Editing a minibinder against a bacterial 2Fe-2S iron-sulfur cluster-binding protein

Target sequence: MTKVTYHSPTGSDVTLDVPPGVSIMQAAVKGGVDGILADCGGQRQCATCHVYVPEQYADQLPPMSEDEDDMLEITACERTDRSRLSCQLVMNDDIDHIDVELPEHQR

Starting binder sequence: SNNIRRFFRIVRETGNPIALRAFRSIGRQASEAPSEAEARRLVQKAMRVTNRELRLGMISRRHASEMLAILREIESSGEASREVASARDYLRSQ

A model of the two together, with the target as the first chain:
């Protein structure tokens, strides 16, 4: 189990236990976290699961594909070096805890 | 450059602020003196993003066709490094 803490732009934090094989986006939708949408079901055909991930977690995360890199240019909020699509961030047993910051909006 | 000015004129004509931000972001990703290989990669990324914007209905087929034509001209010219550097300069002046 990985503990994922979702930091809302309003300051409300939610922590969920995420099983291995489950993405940060999937857990958020199932757990009722506001601020992540799954319009395309995680197929990288929309940009509504955008999150910012602090740099300390970068080495623990899957590498960004070309498709994710392209789609991050057209997210509703600005892309930064910390931007990822949470549907691509699948948890595994080697990750104890991750913080993610939710953008102000997805649309 | 004339190509860069034409490109961004068309992007603004789409009326889509996310599309405009995307191409500003791509242009700013270039190093100060990009190699031809680095510049070609960024032009190719711009072409892929243009097609995604078309597929998502963010821009019209007409605008996408015009944007792609300019990007292909830059890619085939052998001077993509100069054009991409020009885009950085253009974006600084905006």
């Amino acid at each position: 189990m990985t503990k994922v803490t979702y930091h809302s732009p309003t300051g409300s934090d939610v922590t969920l236990d995420v099983p291995p094989g489950v993405s940060i986006m999937q857990a958020a939708v199932k757990g009722g976290v506001d601020g992540i949408l799954a319009d395309c079901g995680g197929q990288r055909q929309c940009a509504t699961c955008h999150v910012y991930v602090p740099e300390q977690y970068a080495d623990q995360l899957p590498p960004m594909s070309e498709d994710e890199d392209d789609m991050l240019e057209i997210t509703a909020c600005e892309r930064t070096d910390r931007s990822r699509l949470s549907c691509q961030l699948v948890m595994n047993d080697d990750i104890d805890h991750i913080d993610v910051e939710l953008p102000e909006h997805q649309r | 450059s004339n190509n860069i000015r034409r490109f961004f004129r068309i992007v603004r004509e789409t009326g889509n602020p996310i599309a405009l931000r995307a191409f500003r972001s791509i242009g700013r990703q270039a190093s100060e003196a990009p190699s031809e290989a680095e510049a070609r990669r960024l032009v190719q990324k711009a072409m892929r993003v243009t097609n995604r914007e078309l597929r998502l209905g963010m821009i019209s087929r007409r605008h996408a066709s015009e944007m792609l034509a300019i990007l292909r001209e830059i890619e085939s010219s052998g001077e993509a490094s100069r054009e991409v550097a020009s885009a950085r300069d253009y974006l600084r002046s905006q």

The site on the target is an acidic helical stretch (Glu66, Asp69, Asp70, Met71, Glu73 and Ile74), bordered by loop residues Gln45 and Thr75 through Arg79. The 94-residue binder meets it mainly with helices 2 and 3. All structures and binding outcomes here are computed, not measured. Each mutant is compared with the parent sequence, meaning the best design so far, and every edit is to the binder.

1. Problem: Would Arg48Lys with Glu53Arg tighten or loosen the predicted grip on the target? Solution: Loosen it greatly. In the parent sequence, both positions lie on helix 3, where Arg48 forms salt bridges with target Glu66 and Asp70, and Glu53 rests against target Ile74. The mutant has no reliable binding arrangement. Lysine keeps the charge but lacks arginine's broad hydrogen-bonding tip, while Glu53Arg reverses a charge; either could be responsible.

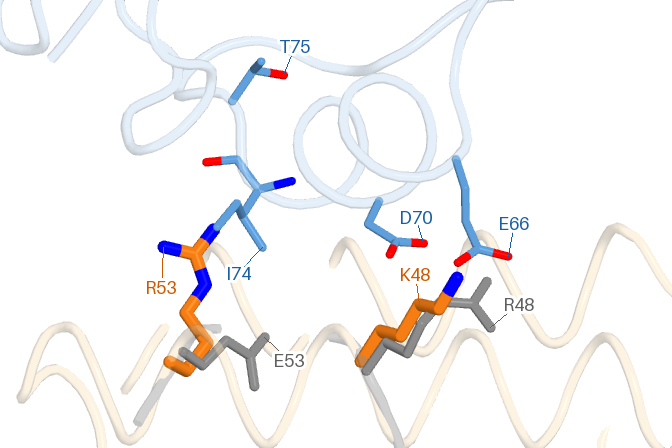
Arg48Lys and Glu53Arg, overlaid on the parent's pose near target Glu66, Asp70, Ile74 and Thr75, with old side chains gray, new ones orange and target residues blue. Here and below, any dashes link polar atoms that lie close in one sampled model; only those that persist from model to model count as bonds in the text.

2. Problem: If Arg48His went into the binder, would the modelled complex be more or less stable? Solution: Much less stable. This edit alone leaves the binder without a dependable placement. Histidine is shorter than arginine and mostly uncharged, so it probably cannot maintain the salt bridges to target Glu66 and Asp70.

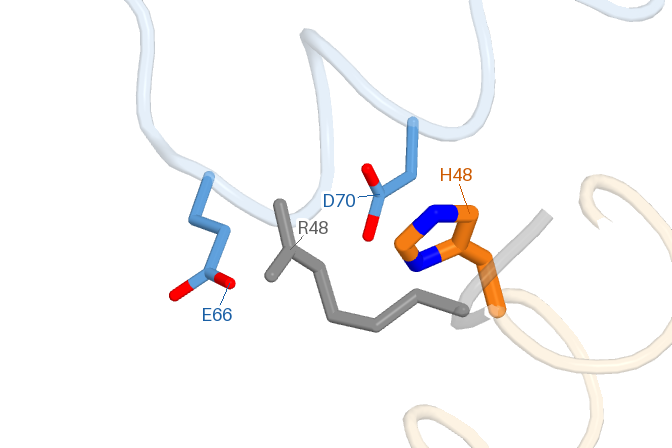
Arg48His beside target Glu66 and Asp70.

3. Problem: In predicted binding, is the mutant with Arg21Lys and Ala22Met an improvement or a regression? Solution: A large regression. On helix 2 of the parent, Arg21 hydrogen-bonds to the backbone of target Thr75, Ala76 and Cys77 and lies against Glu78, while Ala22 touches target Glu73. No convincing complex emerges for the mutant. Lysine may bridge the loop poorly, or methionine may crowd the space alanine fits.

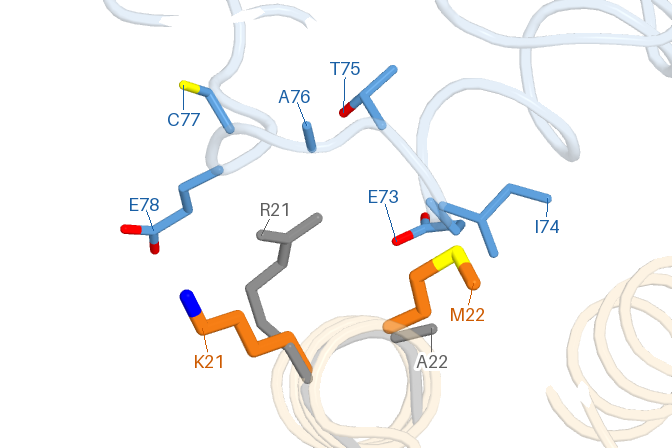
Arg21Lys and Ala22Met, overlaid on the parent's pose, with target Glu73 through Glu78.

4. Problem: Is Arg21Glu predicted to undermine what the parent sequence does well against the target? Solution: Yes, severely. The mutant's placement becomes uncertain. Glutamate cannot donate hydrogen bonds to backbone carbonyls as arginine does, and it brings negative charge toward target Glu78, both plausible reasons for the loss.

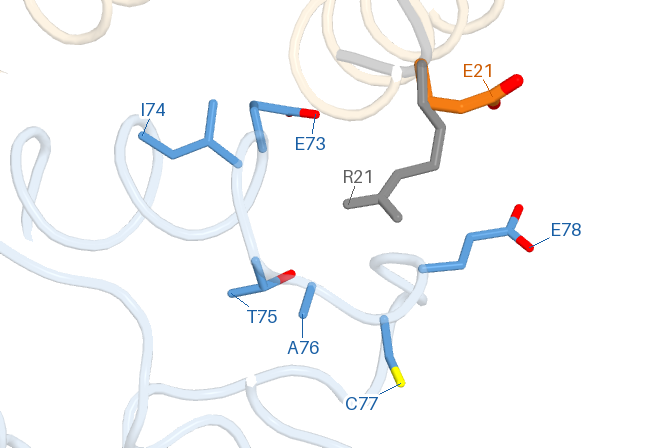
Arg21Glu, overlaid on the parent's pose, with target Glu73 through Glu78.

5. Problem: Indicate whether Ile18Tyr with Arg21Met raises, lowers or preserves predicted binding. Solution: It lowers it sharply. Ile18, on helix 2, makes a hydrophobic contact with target Ile74 in the parent, but the mutant yields no trustworthy arrangement. Methionine is long yet cannot donate Arg21's hydrogen bonds, and tyrosine adds bulk. Their effects cannot be separated.

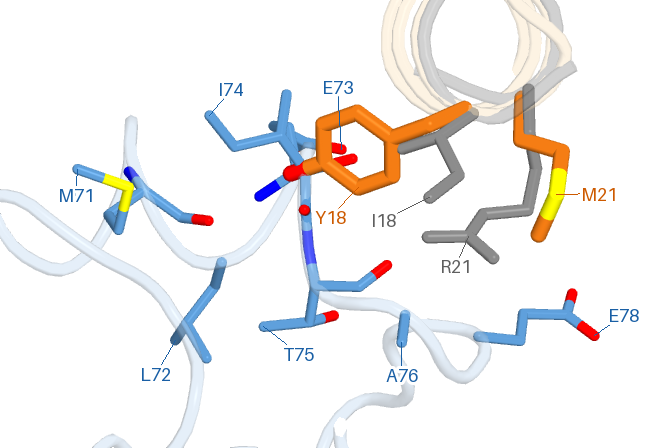
Ile18Tyr and Arg21Met, overlaid on the parent's pose, with target Met71 through Ala76 and Glu78.

6. Problem: Would Arg52Leu tighten or loosen the modelled grip? Solution: Tighten it. Arg52, on helix 3, forms salt bridges with target Asp67 and Asp70 and packs against Asp70 and Met71. Leucine gives up the salt bridges and keeps the packing. A compact, helix-friendly hydrophobic side chain may suit the surface by Met71 better than a flexible charged one. This mutant becomes the parent sequence.

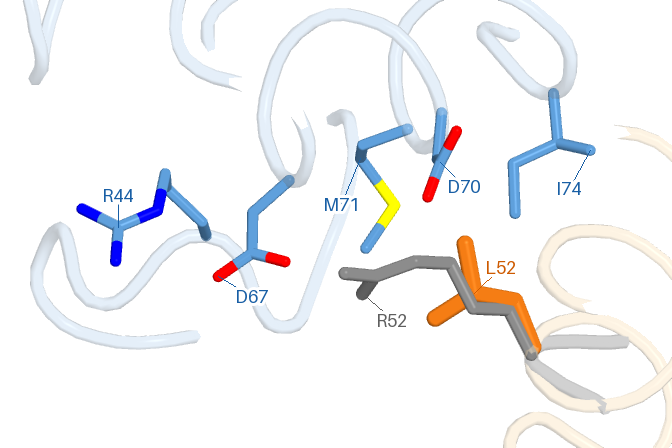
Arg52Leu with target Arg44, Asp67, Asp70, Met71 and Ile74.

7. Problem: With Ala22Asn and Arg48Tyr, is the complex expected to be more or less stable? Solution: Far less stable. No reliable binding geometry remains. Tyrosine cannot form Arg48's salt bridges with target Glu66 and Asp70, which fits the histidine result. However, asparagine also puts a larger, less helix-friendly residue by target Glu73, so the blame may be shared.

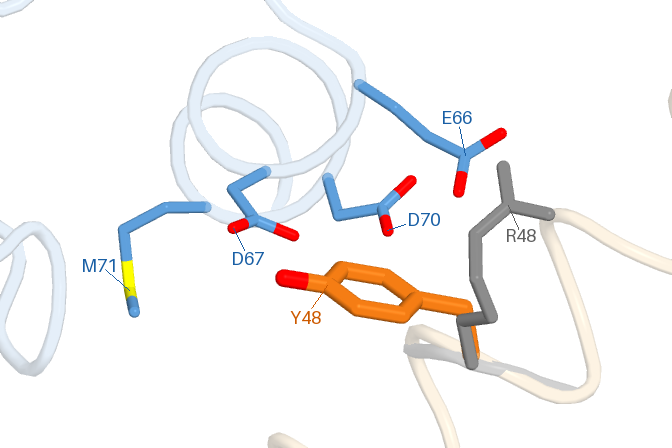
Arg48Tyr, overlaid on the parent's pose, with target Glu66, Asp67, Asp70 and Met71.

8. Problem: Is the mutant with Ile18Arg and Arg21Ser a predicted improvement or regression in binding? Solution: A steep regression. Arg18 trades isoleucine's packing on target Ile74 for a hydrogen bond to that residue's backbone and contact with Ala76. Binder Leu52 also gains contact with Ile74. Ser21, though, makes no lasting contact, suggesting that an arginine one turn away cannot make up for Arg21's hold on the loop.

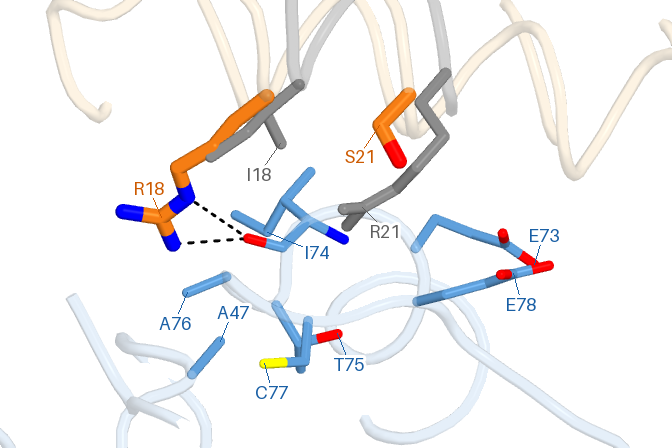
Ile18Arg and Arg21Ser with target Ala47 and Glu73 through Glu78.

9. Problem: Do Arg21Leu and Ala22Asn together undermine the parent's predicted binding? Solution: Yes, heavily. The binder sits differently on the target. Leu21 only grazes target Asp39, and Asn22 hydrogen-bonds to the backbone of target Gln45 and touches Ile74, whereas alanine touched Glu73. Losing the loop hydrogen bonds may let the binder shift, though neither edit is isolated.

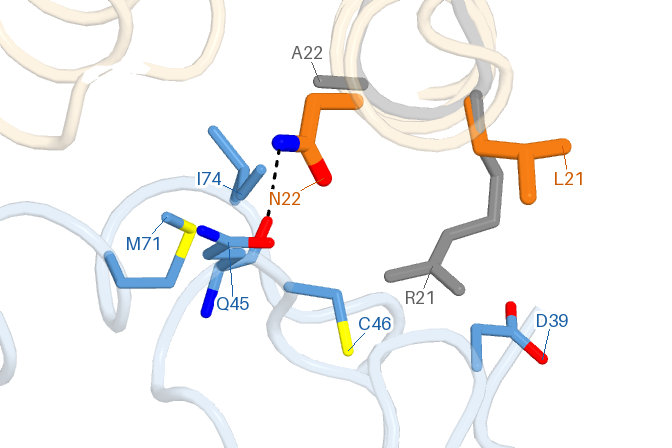
Arg21Leu and Ala22Asn, with the parent overlaid on the new pose, near target Asp39, Gln45, Cys46, Met71 and Ile74.

10. Problem: Indicate whether Leu56His raises, lowers or preserves computed binding. Solution: It roughly preserves it. Leu56, on helix 3, only brushes target Gln45, Met71 and Ile74. Histidine hydrogen-bonds to the Gln45 backbone and packs against Cys46 and Ile74. The new contacts bring no clear gain, perhaps because partly burying a polar ring has a cost. The edit is not carried forward.

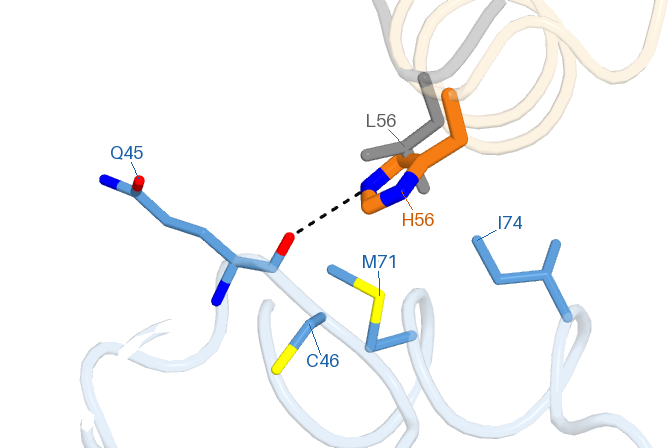
Leu56His with target Gln45, Cys46, Met71 and Ile74.

11. Problem: Would Asn16Ser tighten or loosen the predicted grip? Solution: Neither, likely. Position 16 lies in a binder loop, and neither asparagine nor serine keeps contact with the target. Exchanging small polar residues there appears to matter little, and the parent sequence stays as it is.

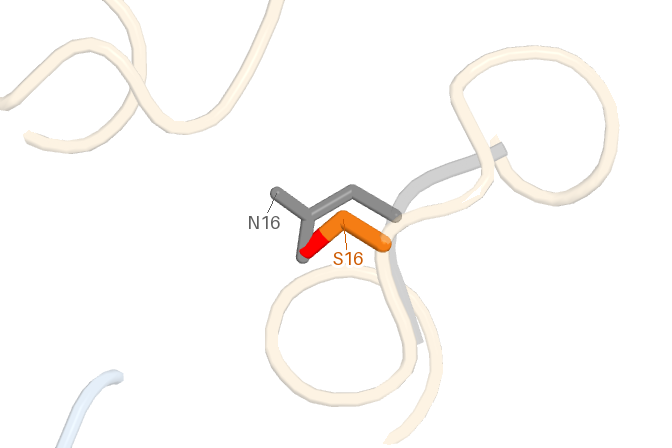
Asn16Ser, with no target residue close enough to be drawn.

12. Problem: If Phe23His and Ser25Arg went into the binder, would the modelled complex be more or less stable? Solution: More stable. Both lie on helix 2. Ser25 hydrogen-bonds to target Glu73, whereas Arg25 forms a salt bridge with it and packs against Glu73 and Arg79, despite the latter's like charge. Position 23 has no lasting target contact before or after. The salt bridge is a plausible explanation, but an indirect effect of His23 cannot be excluded. Both edits enter the parent sequence.

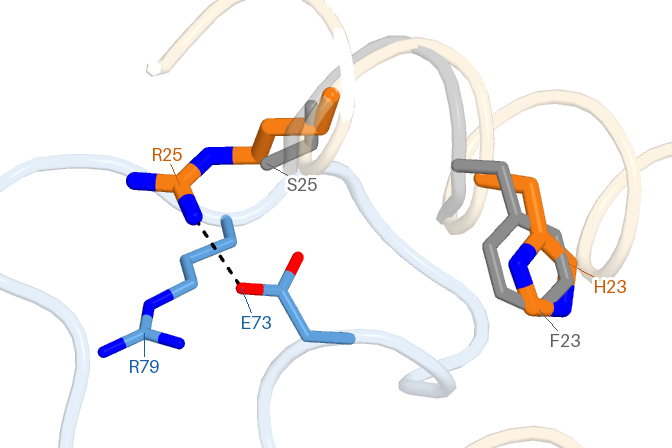
Phe23His and Ser25Arg with target Glu73 and Arg79.

13. Problem: In predicted binding, is the mutant with Arg21Lys and Val49Ala an improvement or a regression? Solution: A major regression. Lys21 keeps a backbone hydrogen bond only to target Ala76. On helix 3, Val49 packs against target Asp70 and Glu73, while alanine merely skims Ile74. Binder Ala22 also switches from Glu73 to Ile74, and binder Arg48 loses its packing on Glu66. A weaker hold on the loop and poorer central packing may both contribute.

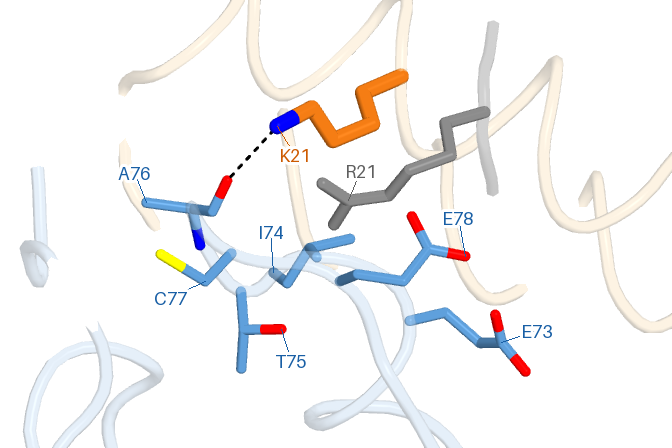
Arg21Lys with target Glu73 through Glu78.

14. Problem: Are Ala22Val and Lys45Glu expected to undermine the parent's binding? Solution: Yes, badly. The mutant finds no dependable placement. Lys45, on helix 3, forms salt bridges with target Asp69 and Glu73, so glutamate would likely be repelled there, even though it removes a like charge near target Arg79. Branched valine may also fit poorly where Ala22 meets Glu73, leaving the cause unresolved.

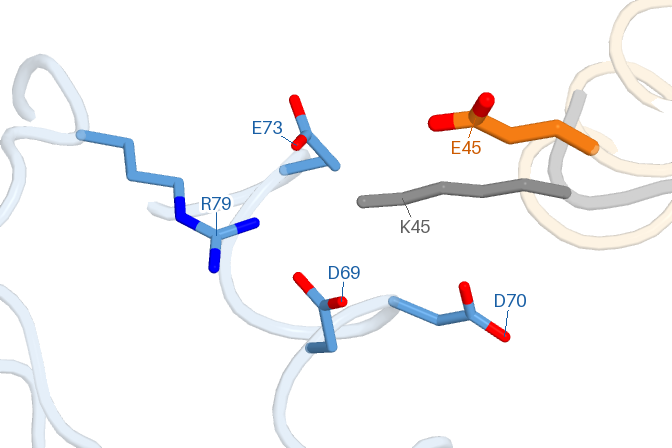
Lys45Glu with target Asp69, Asp70, Glu73 and Arg79.

15. Problem: Indicate whether Arg21Ile raises, lowers or preserves predicted binding. Solution: It lowers it greatly. Isoleucine makes no persistent target contact. Binder Arg25 gains a hydrogen bond to the Glu73 backbone and no longer sits close to target Arg79, but this does not compensate. Since the edit adds no negative charge, the loss points to arginine's reach and hydrogen bonding, consistent with every other replacement at position 21.

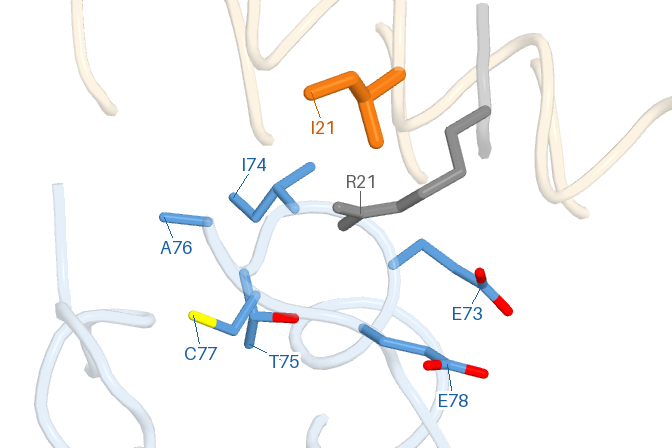
Arg21Ile with target Glu73 through Glu78.

16. Problem: Would Ile26Gln tighten or loosen the modelled grip? Solution: Loosen it considerably. Ile26, on helix 2, packs against target Glu73, whereas glutamine holds no contact, and binder Arg25 loses its own packing on Glu73. Glutamate's side chain has a nonpolar stem, and isoleucine may brace it in a way that flexible, polar glutamine cannot.

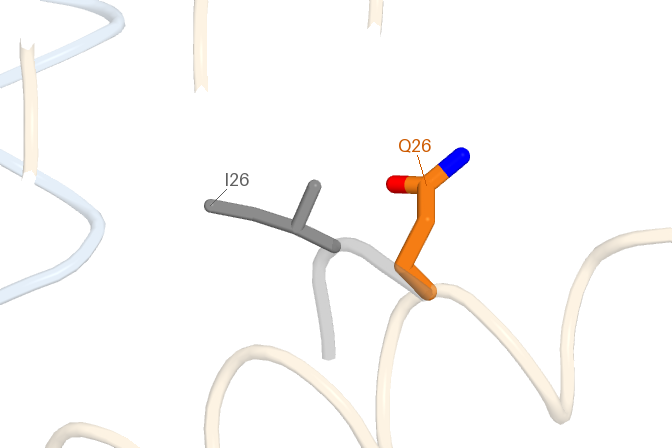
Ile26Gln, with the parent overlaid on the new pose and no target residue close enough to be drawn.

The best design overall is mutant 12, carrying Phe23His, Ser25Arg and Arg52Leu. It is predicted to bind far better than the starting binder, and its interface is modelled with confidence.

Final binder sequence: SNNIRRFFRIVRETGNPIALRAHRRIGRQASEAPSEAEARRLVQKAMRVTNLELRLGMISRRHASEMLAILREIESSGEASREVASARDYLRSQ

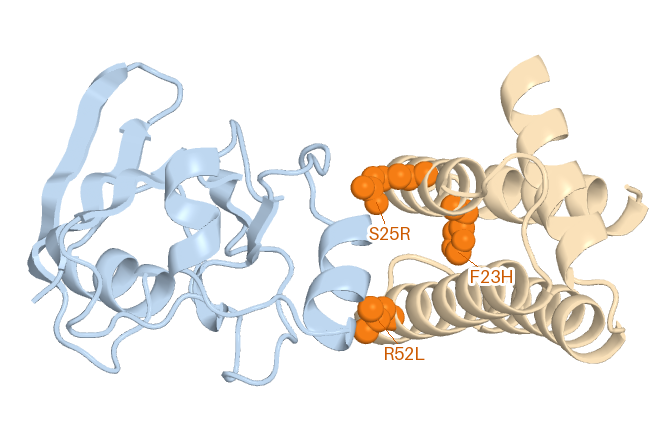
The whole final complex, with the target pale blue, the binder pale orange and side chains that differ from the start as orange spheres.

The predictions favor a binder that places arginines precisely around a snug hydrophobic center. Position 21 wants arginine to hydrogen-bond with the backbone of target Thr75 through Cys77, and position 48 wants it to pair with target Glu66 and Asp70. Binder Lys45 and Arg25 supply positive charge at target Glu73, with Lys45 also reaching Asp69, although neither position is tested alone.

For packing, the predictions favor isoleucine at 26 against target Glu73 and leucine at 52 against Asp70 and Met71. Binder Ile18 on target Ile74, small Ala22 and Val49 also appear worth keeping, with the caution that they are changed only alongside other edits. Positions 16 and 56 tolerate the replacements tried.

The predictions argue against replacing Arg21 or Arg48, putting glutamine at 26 and, less certainly, reversing the charge at 45. They also caution against treating every salt bridge as essential, since position 52 does better with leucine even on this acidic target.